Designing a nanobody against a Pectobacterium prophage protein

The nanobody covers a largely helical surface of its target, a prophage protein from Pectobacterium. Hydrophobic side chains lie there among charged ones, most of them acidic.

Target sequence: MSRQVYEIQCKVEEALHHVKKSKEILDMWLNLIPNDEAREGESIRVAIVMDQVIEAISCLKKAEDMGASKTGGTK

Starting nanobody: QVQLQESGGGLVQPGGSLRLSCAASGSTFSRLIMGWYRQAPGKQREQVATIWRSGETIYADSVKGRFTISRDNAKNTVYLQMNSLKPEDTAVYYCNAISYGPGSPPRESWGQGTQVTVSS

Predicted starting complex, target first:
Amino acid sequence: MSRQVYEIQCKVEEALHHVKKSKEILDMWLNLIPNDEAREGESIRVAIVMDQVIEAISCLKKAEDMGASKTGGTK
Amino acid sequence: QVQLQESGGGLVQPGGSLRLSCAASGSTFSRLIMGWYRQAPGKQREQVATIWRSGETIYADSVKGRFTISRDNAKNTVYLQMNSLKPEDTAVYYCNAISYGPGSPPRESWGQGTQVTVSS
């Protein structure tokens, strides 16, 4: 395992943290805008951003798993 | 263009249940963001539930714990299981689909709606 791969794994974990926080905010946005009235255009834009964030989380989790197999592979 | 067909609406007593279905026509169902919205007379259309391609879901606070959205990608169908229905849930329920991608601007499709009436 190279030092460079380990350092990449650490950055993947940092990115995952930030993207998960963004997902939390988007979740609240979609739930809490009924009295501030989400216009249909606003709701579609937030839903699309959420979709991208969910996909990014999935990709980062896969990268995390690949790094764990190389750096900390047990068994 | 995605076409959407709702079914399952009707008249039900308070405390009752209904299951709404929305069949989507199109080769990209598994890539759609699907949702349910509702509009009562004289009110703005409001989000009820949304389900993303991943299966992640969100609900309006007024329906949490009573309604469940789900999707069956093999049948190109999204469902809304509505339990413990209240008169306040009376509305026309609309299915919604959002598609987008590289070279494809976001597109939103709506069904014609299905009436749900909760009345004693």

The structures are computed rather than measured, so every effect on binding is a prediction. Residues are numbered sequentially along each chain, not by an antibody scheme. Each step alters the best design so far and is compared with it. Substituted residues always belong to the binder, whose variable loops are CDR1, CDR2 and CDR3.

1. What do Ile33→Tyr in CDR1 and Arg53→Ser in CDR2 do? Result: The variant underperforms the starting design in silico. Ile33 lies against target Ala47, Ile48 and Asp51, while Arg53 forms salt bridges with target Asp51 and Glu55. The variant cannot be placed reliably, so crowding by tyrosine and loss of the positive charge are only possible explanations.

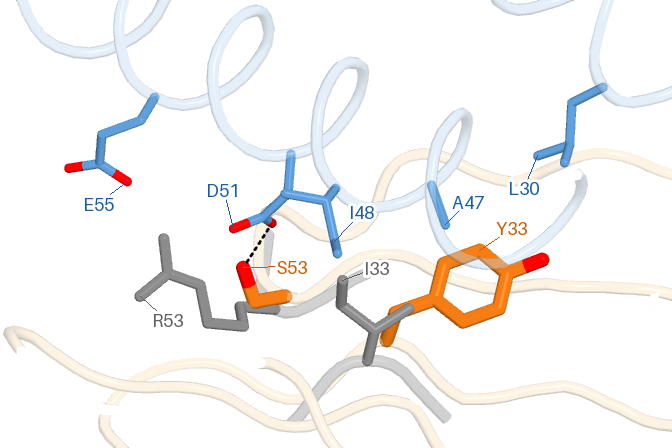
Ile33→Tyr and Arg53→Ser, with old side chains in gray, new ones in orange, and target Leu30, Ala47, Ile48, Asp51 and Glu55 in blue. Each close-up shows one of several predicted models, with close polar atoms joined by dashes; a bond that most other predictions lack is treated as absent in the text.

2. How does Arg53→Phe fare with Tyr100→Gln in CDR3? Result: This pair underperforms in silico. Phenylalanine cannot replace the salt bridges of Arg53, and glutamine removes a tyrosine that touches target Ile48 and hydrogen-bonds to target Asp51 and Gln52. With no dependable model of the new complex, neither loss can be singled out.

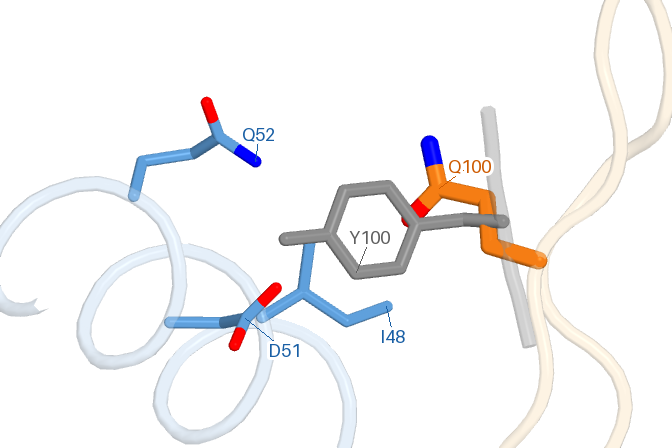
Tyr100→Gln beside target Ile48, Asp51 and Gln52.

3. What follows from Trp52→Tyr and Ile58→Arg, both in CDR2? Result: The variant outperforms the starting design in silico, and both substitutions are kept. Tyr52 retains target Met50, Asp51 and Ile54 but gives up Leu30 and a hydrogen bond to the Ala47 backbone. Arg58 still touches target Leu30 and adds a salt bridge to Asp27, plus hydrogen bonds to that residue's backbone and to Asn31. These polar links plausibly outweigh the smaller ring's losses. Nearby, binder Arg53 trades its bridge to target Glu55 for a backbone hydrogen bond to Asp51.

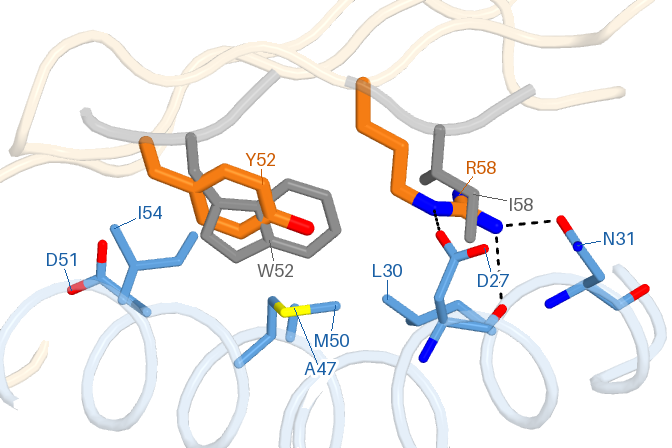
Trp52→Tyr and Ile58→Arg among target Asp27, Leu30, Asn31, Ala47, Met50, Asp51 and Ile54.

4. What happens with Glu56→Lys in CDR2 and Pro106→Arg in CDR3? Result: In silico, the pair underperforms by a wide margin. Glu56 forms a salt bridge with target Lys23, and Pro106 rests on target Ile48. The new contacts are uncertain, but lysine could face a like charge, and arginine would bring charge to a hydrophobic spot.

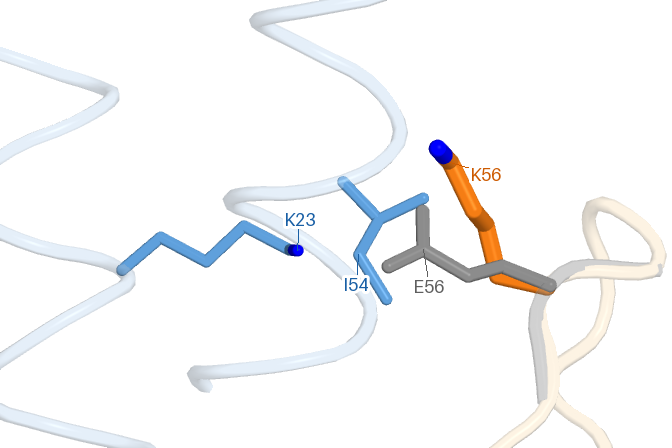
Glu56→Lys, laid onto the earlier design's pose, with target Lys23 and Ile54.

5. How does CDR3 respond to Ile98→Pro and Pro106→Ser? Result: The design underperforms heavily in silico. Ile98 covers target Ile44 and Ile48, the latter shared with Pro106. No reliable bound arrangement emerges. The substitutions probably reduce this hydrophobic cover, and moving a proline may also reshape the loop.

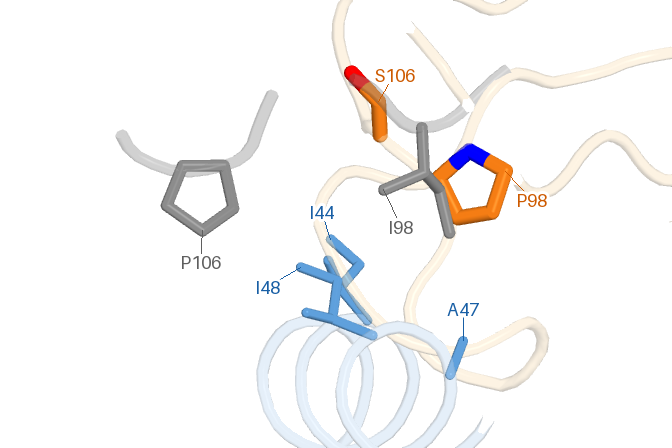
Ile98→Pro and Pro106→Ser, laid onto the earlier design's pose, with target Ile44, Ala47 and Ile48.

6. What comes of Tyr52→Trp with Ser54→His in CDR2? Result: The combination underperforms in silico. Trp52 recovers target Leu30 and the hydrogen bond to Ala47, and His54 hydrogen-bonds to target Glu55, which serine only grazes. Binder Arg45 and Arg53 gain salt bridges, while Arg53 and Arg58 lose backbone-mediated hydrogen bonds to target Asp51 and Asp27, respectively. Given these gains, the contacts do not readily explain the outcome.

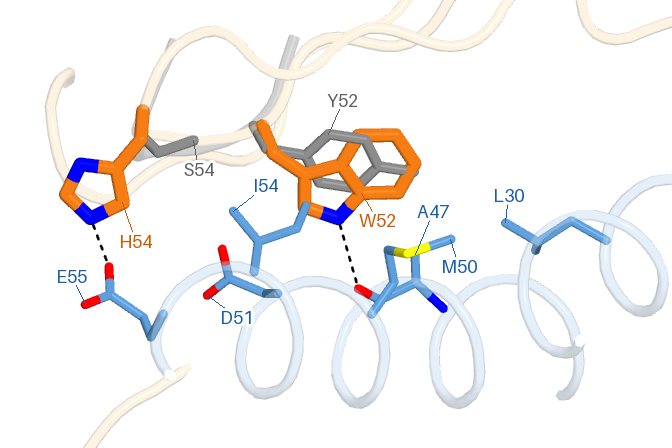
Tyr52→Trp and Ser54→His near target Leu30, Ala47, Met50, Asp51, Ile54 and Glu55.

7. What is the effect of Thr28→Asp in CDR1 with Tyr100→Leu? Result: The pair outperforms the best design so far in silico and is carried forward. Position 28 has no lasting target contact either way. Leu100 only brushes target Ile48, Asp51 and Gln52, losing tyrosine's hydrogen bonds. Meanwhile, binder framework residues Tyr37 and Gln44 gain contacts with target Glu40 and Glu37, respectively, so the nanobody may settle more favorably as a whole.

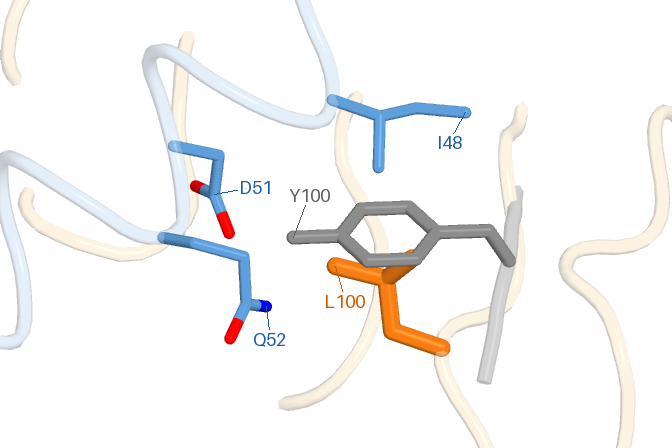
Tyr100→Leu beside target Ile48, Asp51 and Gln52.

8. Where do Tyr52→Arg and Arg53→Lys lead? Result: The variant greatly underperforms in silico. Tyr52 sits against target Ala47, Met50, Asp51 and Ile54, and Arg53 pairs with target Asp51. The variant's placement is unresolved. Since lysine preserves the charge at 53, the likelier cause is trading a ring for arginine on a mostly nonpolar patch.

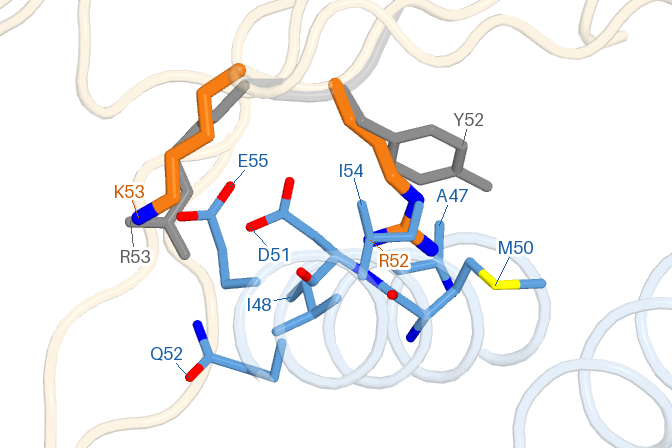
Tyr52→Arg and Arg53→Lys, laid onto the earlier design's pose, with target Ala47, Met50, Asp51, Ile54 and Glu55.

9. What does Ile33→Leu do alone? Result: Leucine outperforms isoleucine in silico and is kept. It holds on to target Ile48 and exchanges contact with Asp51 for Ala47. Binder Leu100 now rests on target Asp51, while binder Glu108 eases off target Ile44. The two side chains are equal in size, so leucine's different branching probably fits this hydrophobic patch better.

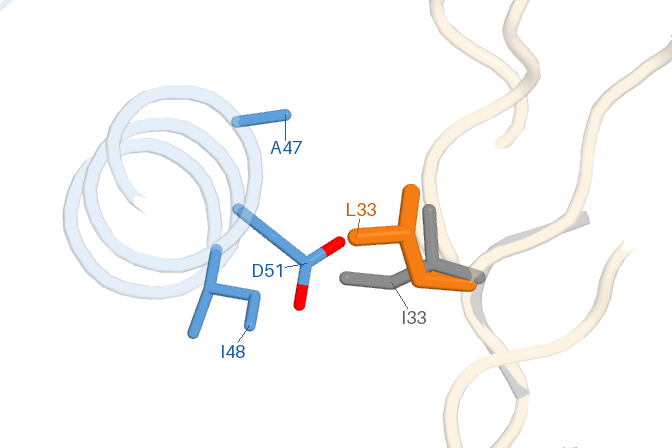
Ile33→Leu with target Ala47, Ile48 and Asp51.

10. How do Leu33→Ile and Pro106→Phe work together? Result: They perform about level with the best design so far in silico and are not adopted. Ile33 shifts from target Ala47 back to Asp51, and Phe106 reaches target Arg45 as well as Ile48. Given step 9, the larger ring may offset the return to isoleucine.

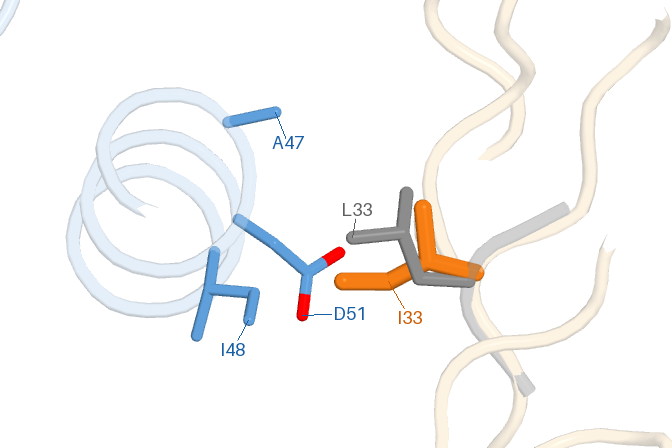
Leu33→Ile with target Ala47, Ile48 and Asp51.

11. What does Glu56→Trp change? Result: Tryptophan underperforms in silico. It keeps contact with target Ile54 and adds Met50, but loses the salt bridge to target Lys23. This single substitution suggests that the charge pair is worth more here than extra hydrophobic contact.

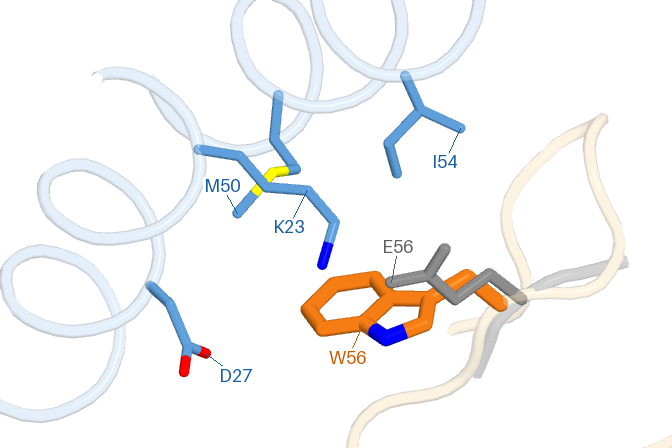
Glu56→Trp among target Lys23, Asp27, Met50 and Ile54.

12. What about Ser54→Ala with Glu56→Leu? Result: This design underperforms sharply in silico. Alanine, like serine, only skims target Ile54 and Glu55. Leu56 stays against target Ile54 but cannot pair with Lys23. The missing salt bridge is again the likely cost, although alanine's share is not isolated.

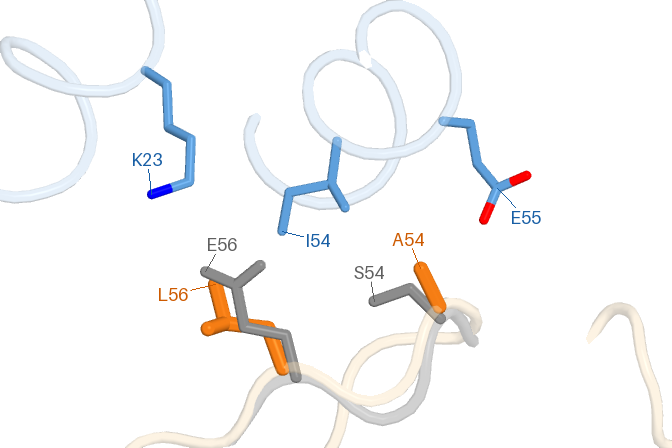
Ser54→Ala and Glu56→Leu near target Lys23, Ile54 and Glu55.

13. How do Ser54→Leu and Pro106→Phe fare? Result: Performance in silico is essentially unchanged, and neither is kept. Leu54 makes fuller contact with target Ile54 and Glu55, Phe106 touches target Ile48 as proline does, and binder Arg53 regains its bridge to target Glu55. The added contacts bring no clear predicted benefit.

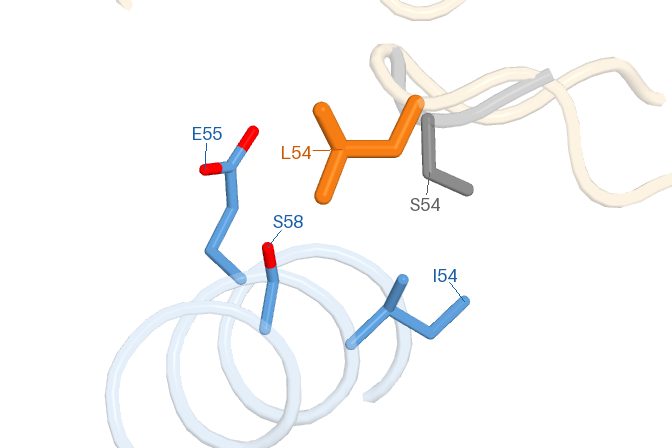
Ser54→Leu beside target Ile54, Glu55 and Ser58.

14. What happens when Tyr52→Arg accompanies Ile98→Val? Result: The variant underperforms by a large margin in silico. It loses the ring lying on target Met50 and Ile54 and shortens the side chain covering target Ile44 and Ile48. No trustworthy complex is modelled. Arg52 is shared with step 8, which casts suspicion on it without isolating it.

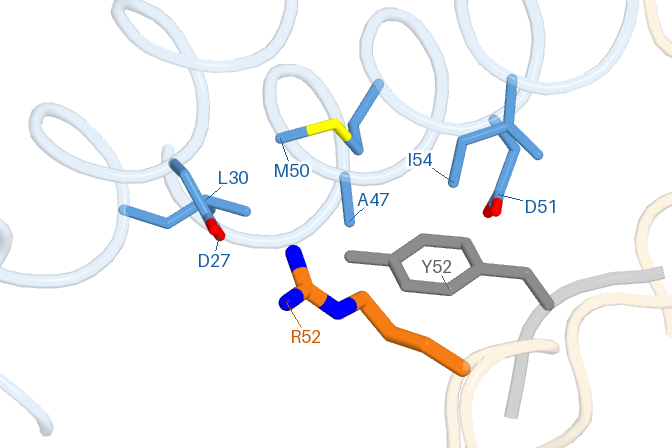
Tyr52→Arg among target Asp27, Leu30, Ala47, Met50, Asp51 and Ile54.

15. What do Leu33→Met and Arg53→Lys bring? Result: The pair roughly matches the best design so far in silico and is not retained. Met33 keeps target Ala47 and Ile48 and adds Asp51. Lys53 preserves arginine's links to target Asp51 and also bridges to Glu55. Both appear to conserve the needed chemistry, which further implicates Arg52 in step 8.

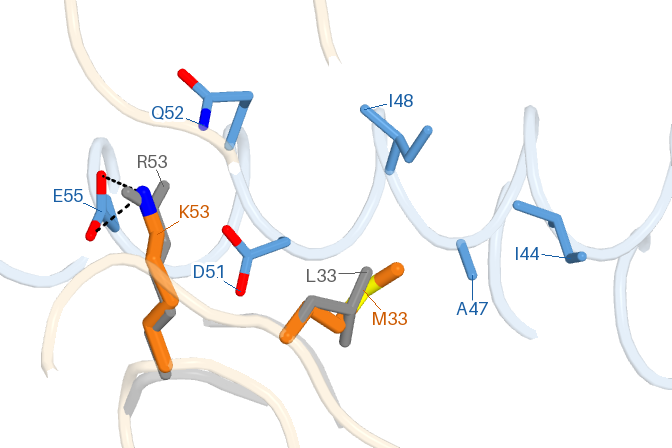
Leu33→Met and Arg53→Lys with target Ala47, Ile48, Asp51 and Glu55.

16. What follows from Glu56→Gln and Leu100→Arg? Result: Together they underperform severely in silico. Glutamine lacks the charge that pairs with target Lys23, and arginine replaces a compact hydrophobic residue on target Ile48 and Asp51. Either could be responsible, and the new contacts cannot be assigned with confidence.

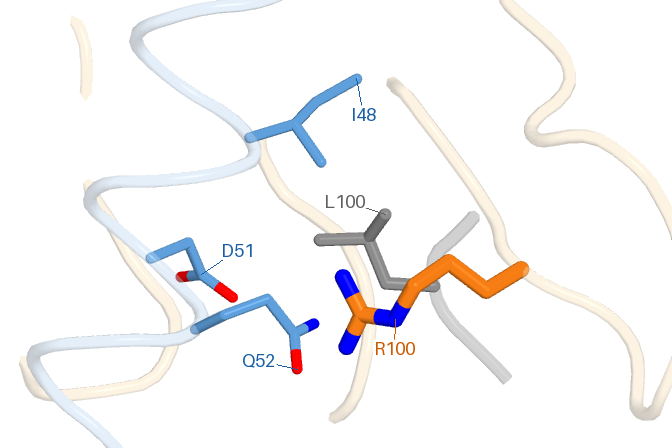
Leu100→Arg, laid onto the earlier design's pose, with target Ile48, Asp51 and Gln52.

17. How does Arg58→Ile combine with Glu108→Thr in CDR3? Result: In silico, the variant underperforms greatly. Arg58 engages target Asp27, Leu30 and Asn31, whereas Ile58 finds no stable partner. Thr108 gives up only a glancing touch on target Ile44, so losing arginine's network probably matters more.

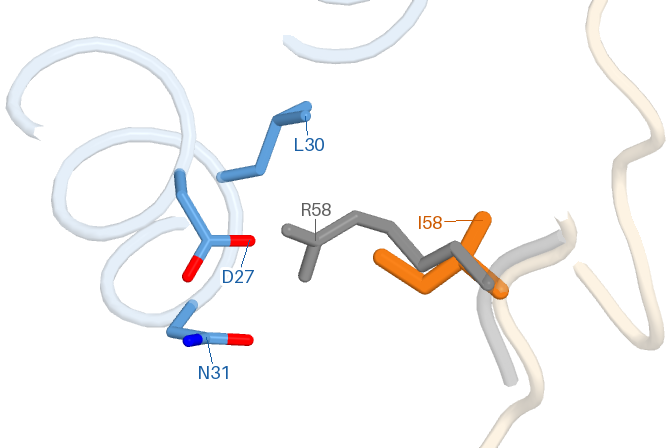
Arg58→Ile beside target Asp27, Leu30 and Asn31.

18. What is the effect of Ser54→Arg? Result: Arginine is about even with serine in silico and is not kept. It lies more fully against target Ile54, reaches target Ser58 and forms a salt bridge with Glu55. It also approaches target Lys62, where repulsion may cancel the gain.

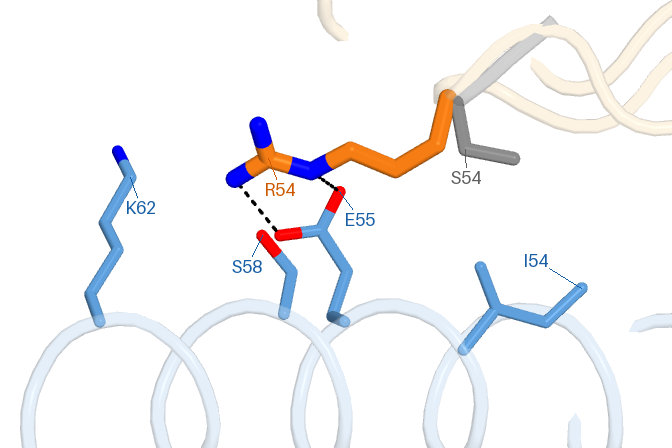
Ser54→Arg among target Ile54, Glu55, Ser58 and Lys62.

The best design overall comes from step 9 and carries Thr28→Asp, Ile33→Leu, Trp52→Tyr, Ile58→Arg and Tyr100→Leu. It far outperforms the starting design in silico, and its interface is predicted with confidence.

Final nanobody: QVQLQESGGGLVQPGGSLRLSCAASGSDFSRLLMGWYRQAPGKQREQVATIYRSGETRYADSVKGRFTISRDNAKNTVYLQMNSLKPEDTAVYYCNAISLGPGSPPRESWGQGTQVTVSS

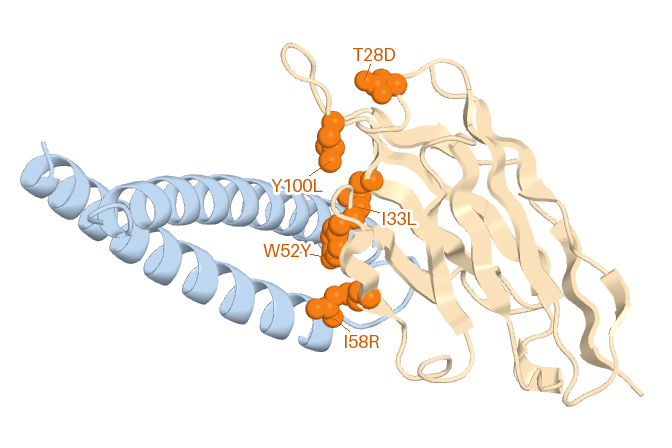
The whole final complex, with the target in pale blue, the binder in pale orange and side chains that differ from the start as orange spheres.

Against this target, the predictions favor a hydrophobic center flanked by complementary charges. Binder Leu33, Ile98, Leu100 and Pro106 gather around target Ile48, while the ring of binder Tyr52 covers target Ala47, Met50 and Ile54. Of the retained substitutions, only Ile33→Leu shows its benefit alone.

Around that center, the models favor an acid at binder position 56 for target Lys23, arginine at 58 for target Asp27 and Asn31, and a positive side chain at 53 for target Asp51. Binder framework residues Tyr37, Gln44, Arg45 and Trp110 extend the interface over target Glu37 and Glu40. Leucine or arginine at binder position 54 and phenylalanine at 106 appear tolerated, without a clear gain.

The predictions argue against removing the acid at binder position 56. On the less direct evidence of paired substitutions, they also discourage uncharged residues at 53 or 58, tyrosine at 33, arginine at 52, proline at 98, and polar or charged side chains at 100 and 106.